Researcher: The target is a SnoaL-like domain-containing protein from Actinomycetota: MTSPTSATELHTTVETYWSSAESRDWTGFAATLAEDVVYDLPQTRERIRGKEAYVRFNKEYPGDWHLRIQRIVADSDQAVTWIHFTVGLEEMYAVTFFTADEEGRITAITDFWPEAYEPPAGREHLVERY

The starting nanobody, numbered sequentially along its chain, is: QVQLQESGGGLVQPGGSLRLSCAASGSISSSYSMGWYRQAPGKQREPVAISLPLGRTKYAEPVKGRFTISRDNAQNKVYLQMNSLKPEDTAVYYCWLFRILDFIESWGQGTQVTVSS

A model of the two together, with the target as the first chain:
């Protein structure tokens, strides 16, 4: 059974990861990562290896973007987060999976940025649309 | 990569209307968000209206009901119809293009809109 302290520790780490990005605290952001962290973006089939390269990837992201954490689910070595991301009036959600090592540093990140689309015709009787 | 050029600004009396146009050069698809920001003197640039990739539109609260954004993908243009103009709408209006996953943000040069009696 995973210790509540271990799950709490990773929860705090991914919270720090996102809050550091929001504040552009790239030192705090980097401190959450293992040196050999691997970032995967399956939607584009791209991968980044290494802490310095991944920090640079985030530093170079353009625009006056902001994010808020919607949800964190964590155990001792894995977490998933759901964030709300904005640039002006543009908004999107991301779902991000994290794996951590025994020192609590993030070693793997898999990132999904689902795009909104208009719902299909023919199922209006089954759903609310908002 | 994509260059944006605005037109249609000018001087108008309160209550009047203007239509801004933004022409994009290069390849533009419906997968990009396009829209308008504005910057009044001494103020930060603020969003006005956006046309999202799949046709949904959003407006900043001060312009809702008065401004309408539209796109013509065949001509690679986005438009901002501005009705019931107020002095507080006076600003430089910038065309804006953005795609989250592509790390692409482009700005036009701006077009001045002045609302005064």
């Amino acid at each position: 059974m995973t210790s509540p302290t271990s799950a709490t520790e990773l929860h705090t780490t991914v919270e720090t990861y996102w809050s550091s990005a929001e504040s552009r605290d790239w030192t705090g952001f980097a401190a959450t990562l293992a040196e050999d962290v691997v970032y995967d973006l399956p939607q584009t089939r791209e991968r980044i290896r290494g802490k310095e390269a991944y920090v640079r990837f985030n530093k170079e992201y353009p625009g006056d973007w902001h994010l808020r954490i919607q949800r964190i689910v964590a155990d001792s070595d894995q977490a998933v987060t759901w964030i709300h991301f904005t640039v002006g009036l543009e908004e999107m959600y991301a779902v991000t999976f994290f794996t951590a090592d025994e020192e609590g540093r993030i070693t793997a990140i898999t990132d999904f940025w689902p795009e909104a689309y208009e719902p299909p015709a023919g199922r209006e009787h089954l759903v609310e649309r908002y | 990569q994509v260059q944006l050029q605005e037109s249609g600004g000018g001087l108008v009396q309160p209550g009047g209307s203007l239509r801004l146009s933004c022409a994009a050069s290069g390849s533009i698809s419906s997968s990009y968000s396009m829209g308008w920001y504005r910057q009044a003197p001494g103020k930060q640039r603020e969003p006005v209206a956006i046309s999202l990739p799949l046709g949904r539109t959003k407006y900043a609260e001060p312009v809702k009901g008065r401004f309408t954004i539209s796109r013509d993908n065949a001509q690679n243009k986005v438009y901002l119809q501005m009705n019931s103009l107020k002095p507080e709408d006076t600003a430089v209006y910038y065309c804006w293009l953005f795609r989250i996953l592509d790390f692409i943000e482009s700005w036009g040069q701006g077009t001045q809109v002045t609302v005064s009696s």

Modeller: All structures and binding outcomes here are computed predictions, not assay measurements.

Researcher: Describe how the Phe103 to Pro variant, in CDR3, binds compared with the starting template.

Modeller: It is predicted to bind about as well, so Phe stays. Proline keeps the target's Tyr61 and Pro62 but loses Phe57 and Glu60. New contacts from the binder's Ile100 and Leu101 may compensate.

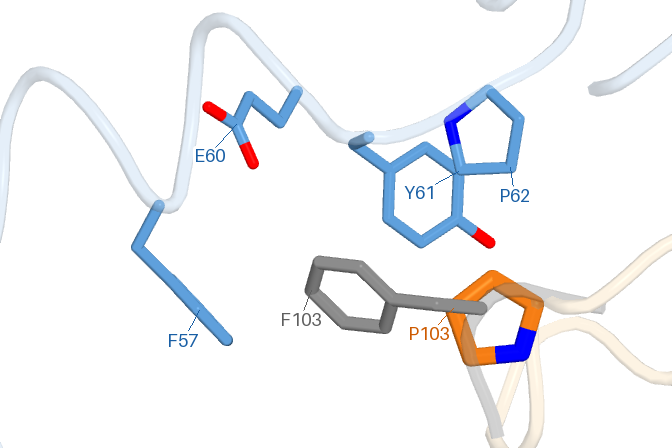
Phe103 to Pro, with the old side chain gray, the new one orange, and target Phe57, Glu60, Tyr61 and Pro62 blue. Only one of the repeated predictions is pictured each time, with dashes for its possible hydrogen bonds; some don't hold up in repeat predictions, and the text doesn't count them.

Researcher: Will the target be bound less tightly after Leu101 to Ile, in CDR3?

Modeller: Yes, far less tightly, by prediction. Leucine rests against the target's Gln43 and Trp113, while the isoleucine variant has no reliable placement. Branching nearer the backbone may fit poorly here.

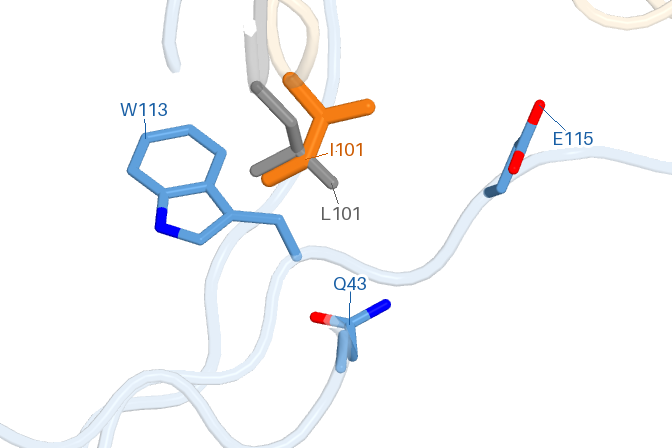
Leu101 to Ile, with target Gln43, Trp113 and Glu115.

Researcher: Does Lys58 to His, in CDR2, reduce the binder's hold?

Modeller: No, the modelled hold is about the same, and Lys stays. Histidine trades a salt bridge to the target's Glu91 for packing against Leu89. The binder shifts, and its Arg56 switches from target Glu118 to Glu91, perhaps covering the loss.

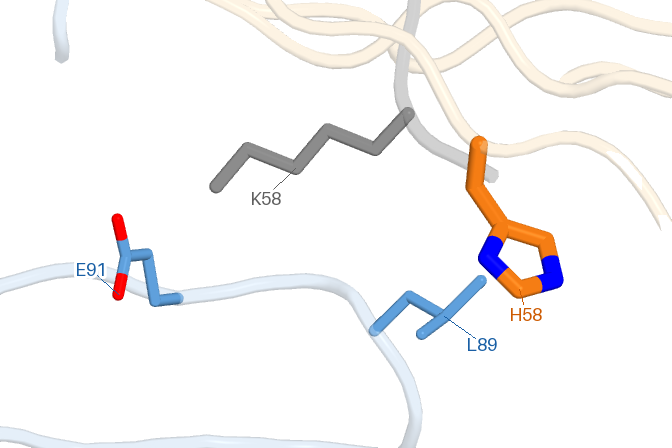
Lys58 to His, with target Leu89 and Glu91.

Researcher: How does the Tyr59 to Leu variant, in CDR2, compare with the template?

Modeller: Predicted binding is similar, and the template stands. Either side chain only grazes the target's Leu89, which may explain the tolerance, although binder Ile100 loses contact with target Glu90.

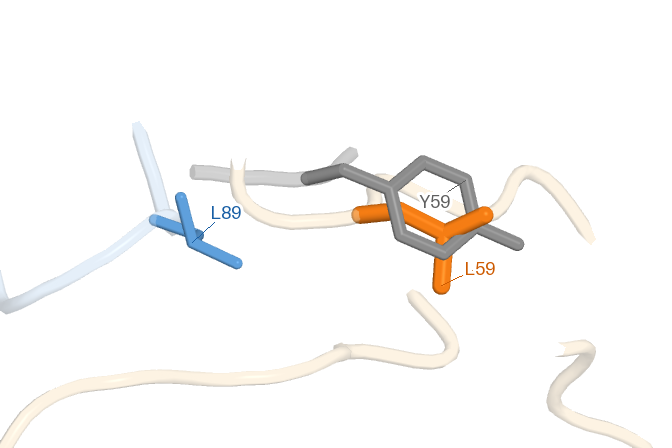
Tyr59 to Leu, with target Leu89.

Researcher: Will binding be weaker after Lys58 to Leu?

Modeller: Yes, it is predicted to be far weaker, with no dependable pose. Leucine cannot form the salt bridge to target Glu91. Histidine loses that bridge harmlessly, so the position may need polarity more than that particular pairing.

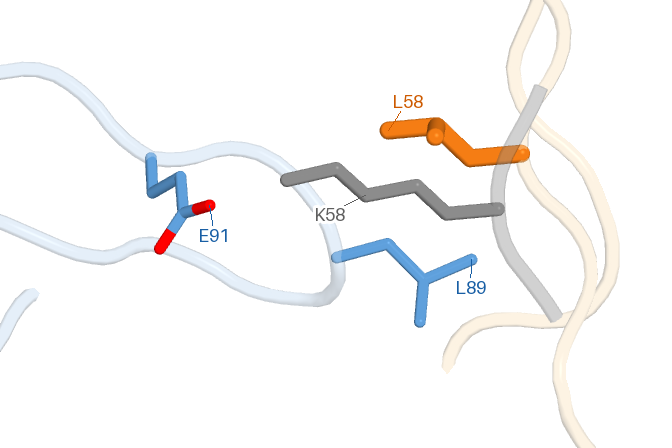
Lys58 to Leu, with target Leu89 and Glu91.

Researcher: Do Ile100 to Arg and Glu105 to Asp, together in CDR3, loosen the hold?

Modeller: No, the computed hold hardly changes, and neither is kept. Arginine lacks isoleucine's backbone hydrogen bond to target Tyr61, but its long side chain packs there and still meets Phe85, Met92 and Trp113. Aspartate stays against target Pro62 and adds a hydrogen bond to the Gly63 backbone. Gains and losses may cancel.

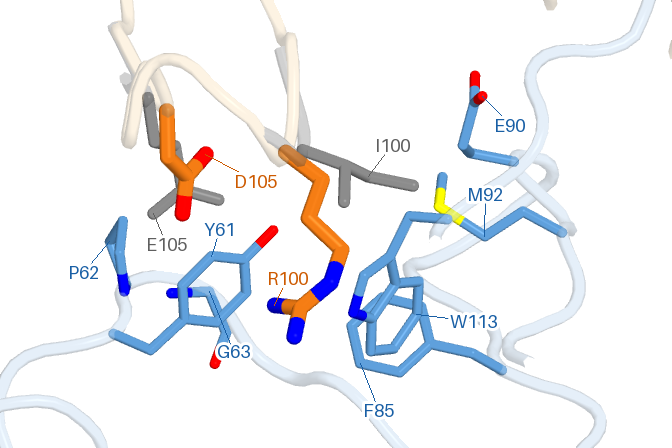
Ile100 to Arg and Glu105 to Asp, with target Tyr61, Pro62, Gly63, Phe85, Met92 and Trp113.

Researcher: Describe how the Ser33 to Arg variant, in CDR1, binds.

Modeller: Far more weakly than the template, in the prediction, and without a convincing pose. Serine hydrogen-bonds to the target's Glu90. Arginine could complement that charge but probably lacks room.

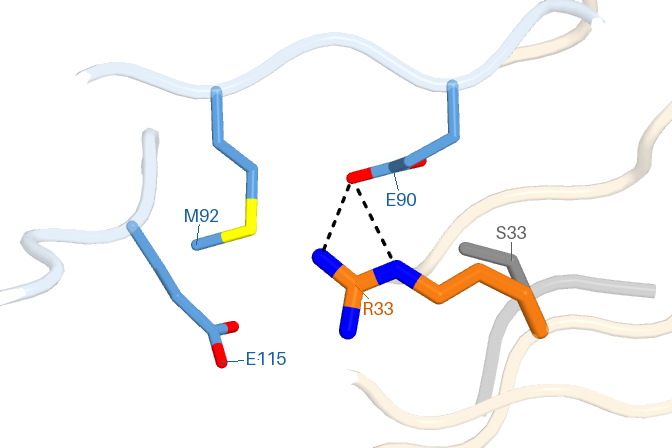
Ser33 to Arg, with target Glu90, Met92 and Glu115.

Researcher: Will the target be bound less tightly after Ile100 to Gly plus Ile104 to Arg, in CDR3?

Modeller: Yes, predicted binding falls sharply, and the placement is uncertain. Glycine removes the side chain lying against target Phe85, Glu90, Met92 and Trp113, whereas Ile104 only brushes target Pro62. Lost packing is a plausible cause, but the two mutations cannot be separated.

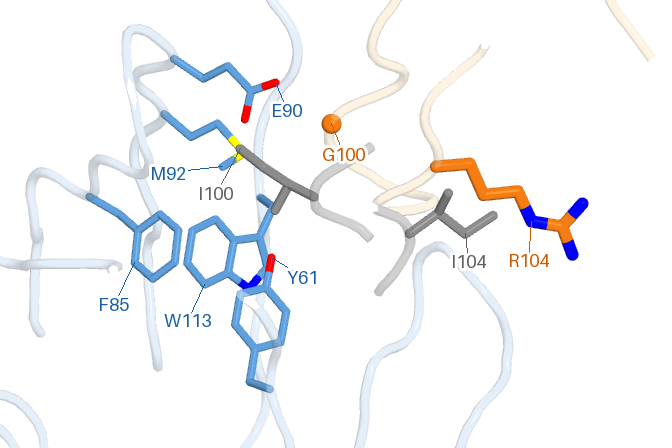
Ile100 to Gly and Ile104 to Arg, with target Tyr61, Phe85, Glu90, Met92 and Trp113.

Researcher: Does Leu54 to Gly, in CDR2, reduce the hold?

Modeller: No, the predicted hold becomes firmer, and this variant becomes the template. Leucine lies against the target's Tyr117, while glycine scarcely reaches Glu118. The contacts do not explain the gain, though less bulk may let the loop settle.

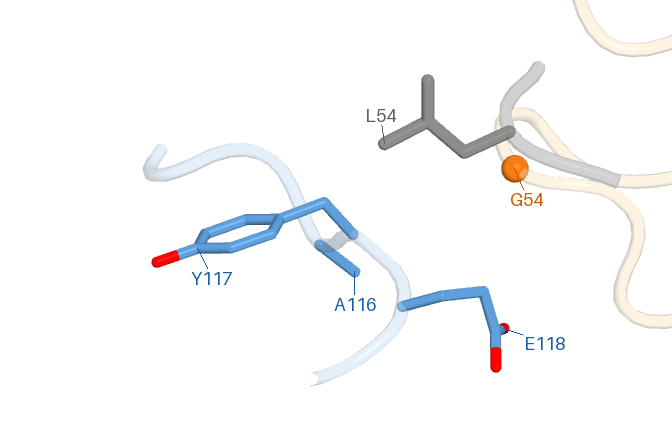
Leu54 to Gly, with target Ala116, Tyr117 and Glu118.

Researcher: How does the variant with Leu52 to Lys, in CDR2, and Glu105 to Lys bind?

Modeller: It is expected to bind more weakly than the template. Lys52 exchanges packing against target Glu90 for a salt bridge with Glu91, while Lys105 leaves target Pro62 and only skims Val87. Binder Phe98 also loses target Tyr61. The new bridge apparently cannot repay these losses.

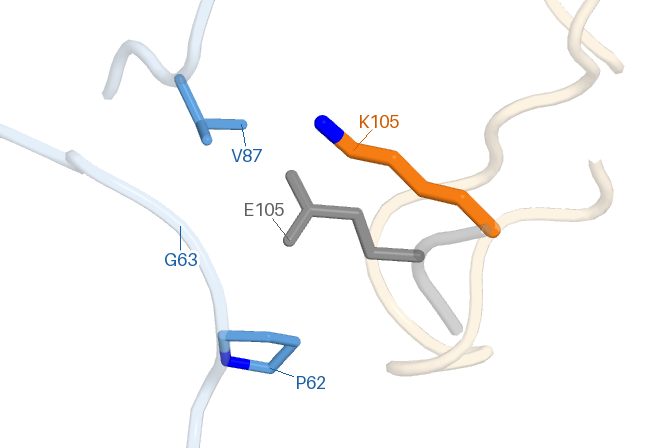
Glu105 to Lys, with target Pro62, Gly63 and Val87.

Researcher: Will binding be less tight after Ile50 to Leu, in CDR2?

Modeller: Yes, less tight as modelled. Both side chains sit against the target's Leu89 and Glu90, so the contacts leave the drop unexplained.

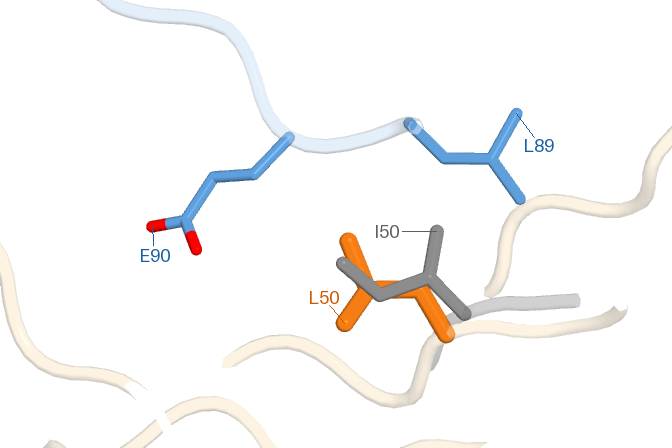
Ile50 to Leu, with target Leu89 and Glu90.

Researcher: Does Ile100 to Trp weaken the hold?

Modeller: No, the predicted hold becomes far firmer, and Trp joins Gly54 in the template. It keeps the backbone hydrogen bond to target Tyr61 and the contacts with Phe85, Met92 and Trp113, and adds packing against Tyr61, Trp65 and Val87. Its broad ring seems to suit this aromatic, nonpolar patch. Binder Lys58 also gains a hydrogen bond to the backbone of target Leu89.

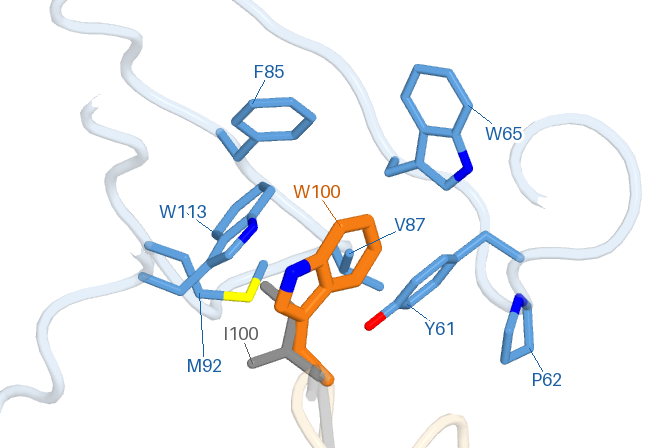
Ile100 to Trp, with target Tyr61, Trp65, Phe85, Val87, Met92 and Trp113.

Researcher: Describe how the Arg99 to Glu variant, in CDR3, binds.

Modeller: Its computed binding is far weaker than the template's. Arginine forms a salt bridge with the target's Glu115, while glutamate finds no lasting partner, plausibly because like charges repel. The binder's neighbouring Trp100 also loses its packing against target Tyr61.

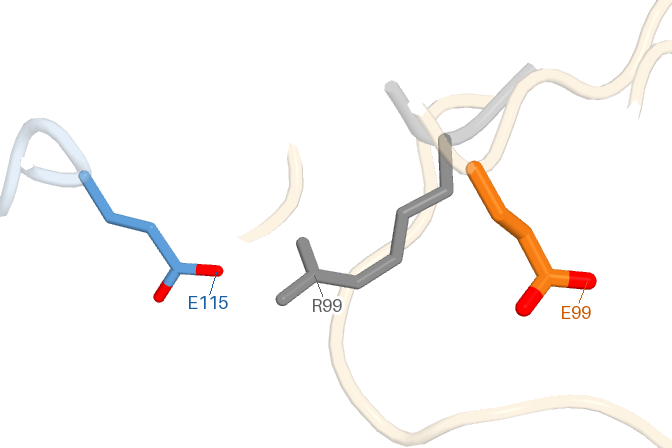
Arg99 to Glu, with target Glu115.

Researcher: Will the target be bound less tightly after Leu101 to Thr?

Modeller: Yes, far less tightly by prediction, with no trustworthy pose. In this template, leucine meets the target's Trp113 and Glu115. Threonine is smaller and more polar, and like isoleucine it branches near the backbone, again suggesting that leucine's shape matters.

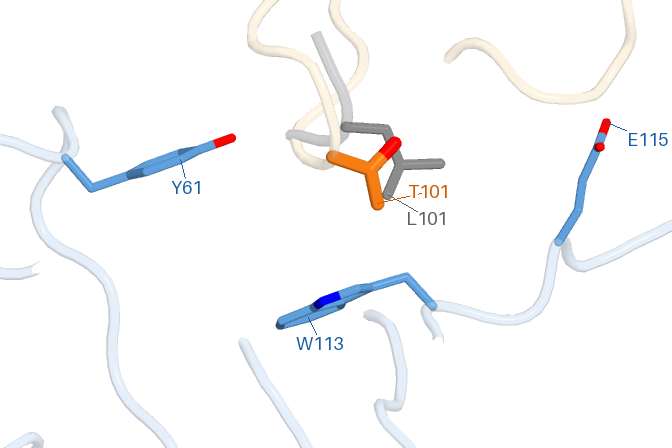
Leu101 to Thr, with target Tyr61, Trp113 and Glu115.

Researcher: Does Gly54 to Ser reduce the hold?

Modeller: No, the modelled hold is essentially unaffected, and Gly stays. Serine settles against target Tyr117 and Glu118, where glycine makes little contact. Since leucine fares worse than glycine, smallness may count for more than contact here.

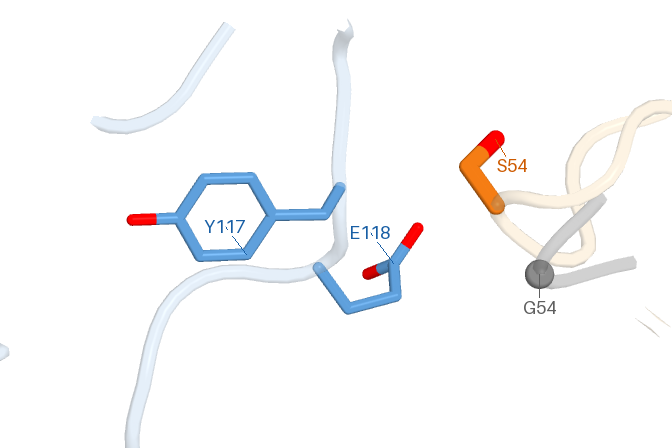
Gly54 to Ser, with target Tyr117 and Glu118.

Researcher: How does the variant combining Arg99 to Lys and Trp100 to His bind?

Modeller: It is predicted to bind more tightly, and both mutations enter the template. Lysine stays positive but loses the salt bridge to target Glu115. Histidine hydrogen-bonds to target Tyr61 and packs against it, Met92 and Trp113, giving up Trp65, Phe85 and Val87. Binder Phe98 gains target Tyr61, and binder Leu101 gains target Leu41. Given the losses, the contacts do not readily explain the improvement, and neither mutation can take sole credit.

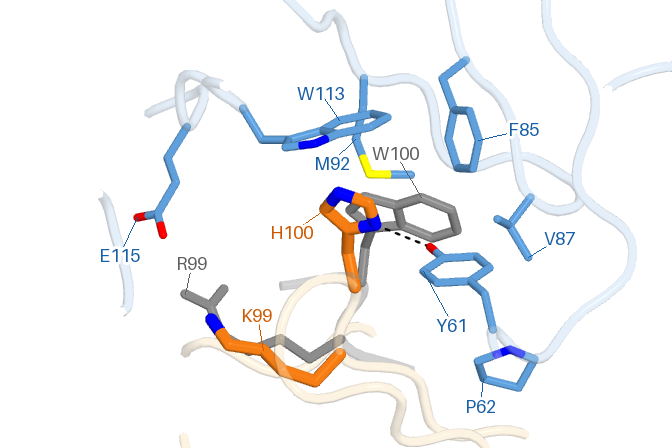
Arg99 to Lys and Trp100 to His, with target Tyr61, Phe85, Val87, Met92, Trp113 and Glu115.

Researcher: Will binding be weaker after Ser33 to His with Phe103 to Pro?

Modeller: Yes, far weaker in the prediction, with no well-defined pose. The pair replaces the serine bonded to target Glu90 and the ring covering Phe57, Glu60, Tyr61 and Pro62. Proline alone is tolerated in the starting design, while Arg33 is not, so crowding at binder position 33 is the likelier cause, though the template now differs.

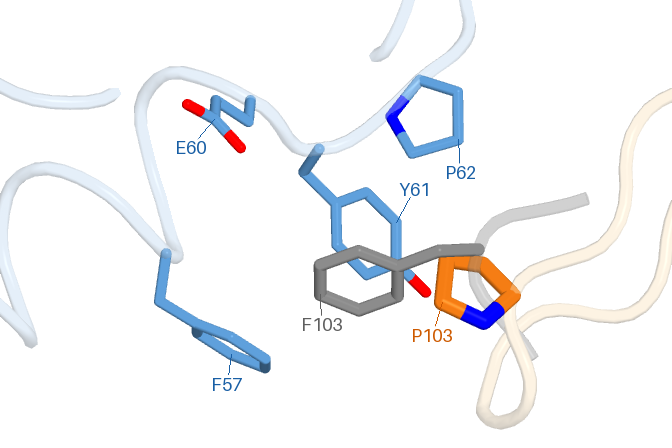
Phe103 to Pro, with target Phe57, Glu60, Tyr61 and Pro62.

Researcher: Do Arg56 to Ala, in CDR2, and Phe103 to Ile reduce the hold?

Modeller: Yes, the predicted hold is greatly reduced. Alanine loses arginine's faint contact with target Glu118, and isoleucine keeps target Phe57, Tyr61 and Pro62 but loses Glu60. These modest changes do not explain so large a drop, and either mutation could contribute.

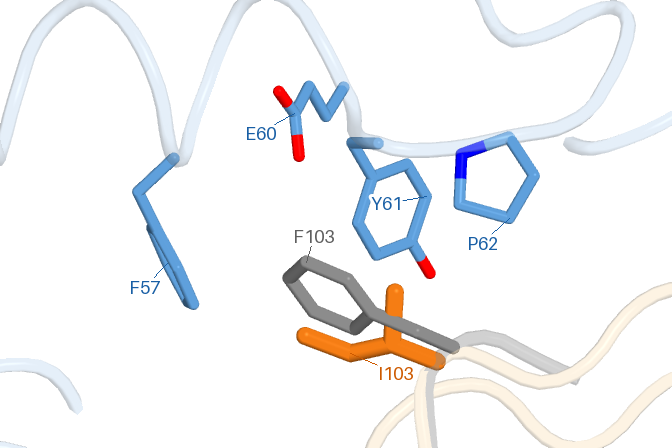
Phe103 to Ile, with target Phe57, Glu60, Tyr61 and Pro62.

Researcher: Which design is best overall?

Modeller: The one carrying Leu54 to Gly, Arg99 to Lys and Ile100 to His, predicted to bind far better than the start, with a confidently modelled interface: QVQLQESGGGLVQPGGSLRLSCAASGSISSSYSMGWYRQAPGKQREPVAISLPGGRTKYAEPVKGRFTISRDNAQNKVYLQMNSLKPEDTAVYYCWLFKHLDFIESWGQGTQVTVSS

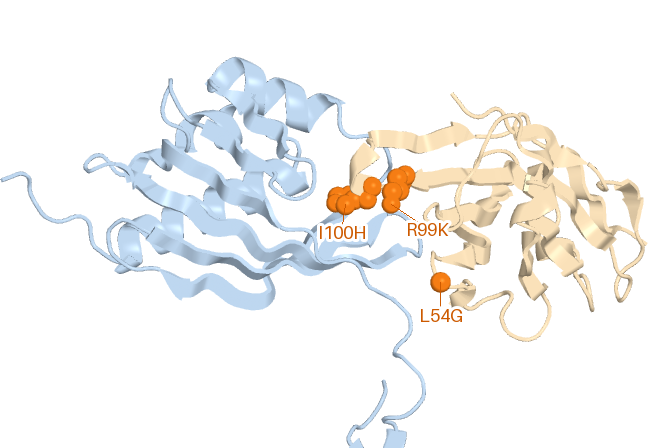
The final complex, with the target pale blue, the binder pale orange and the side chains that differ from the start as orange spheres.

Researcher: What does this target want from a binder?

Modeller: The predictions favor a CDR3 that covers the target's Tyr61, Met92 and Trp113. On the binder, that means an aromatic ring at 100 beside a positive residue at 99, best as His with Lys, and leucine at 101. Phe98, Phe103 and Glu105 extend the contact around target Tyr61 and Pro62.

Along the target's Leu89 to Glu91, they favor the binder's small Ser33, nonpolar Ile50 and a polar Lys or His at 58. Binder position 54 does best small.

They disfavor Ile or Thr at 101, Glu at 99, Leu at 50 or 58, and bulk at 33. The pairs Gly100 with Arg104, Lys52 with Lys105, and Ala56 with Ile103 are also best avoided, though their individual effects remain unresolved.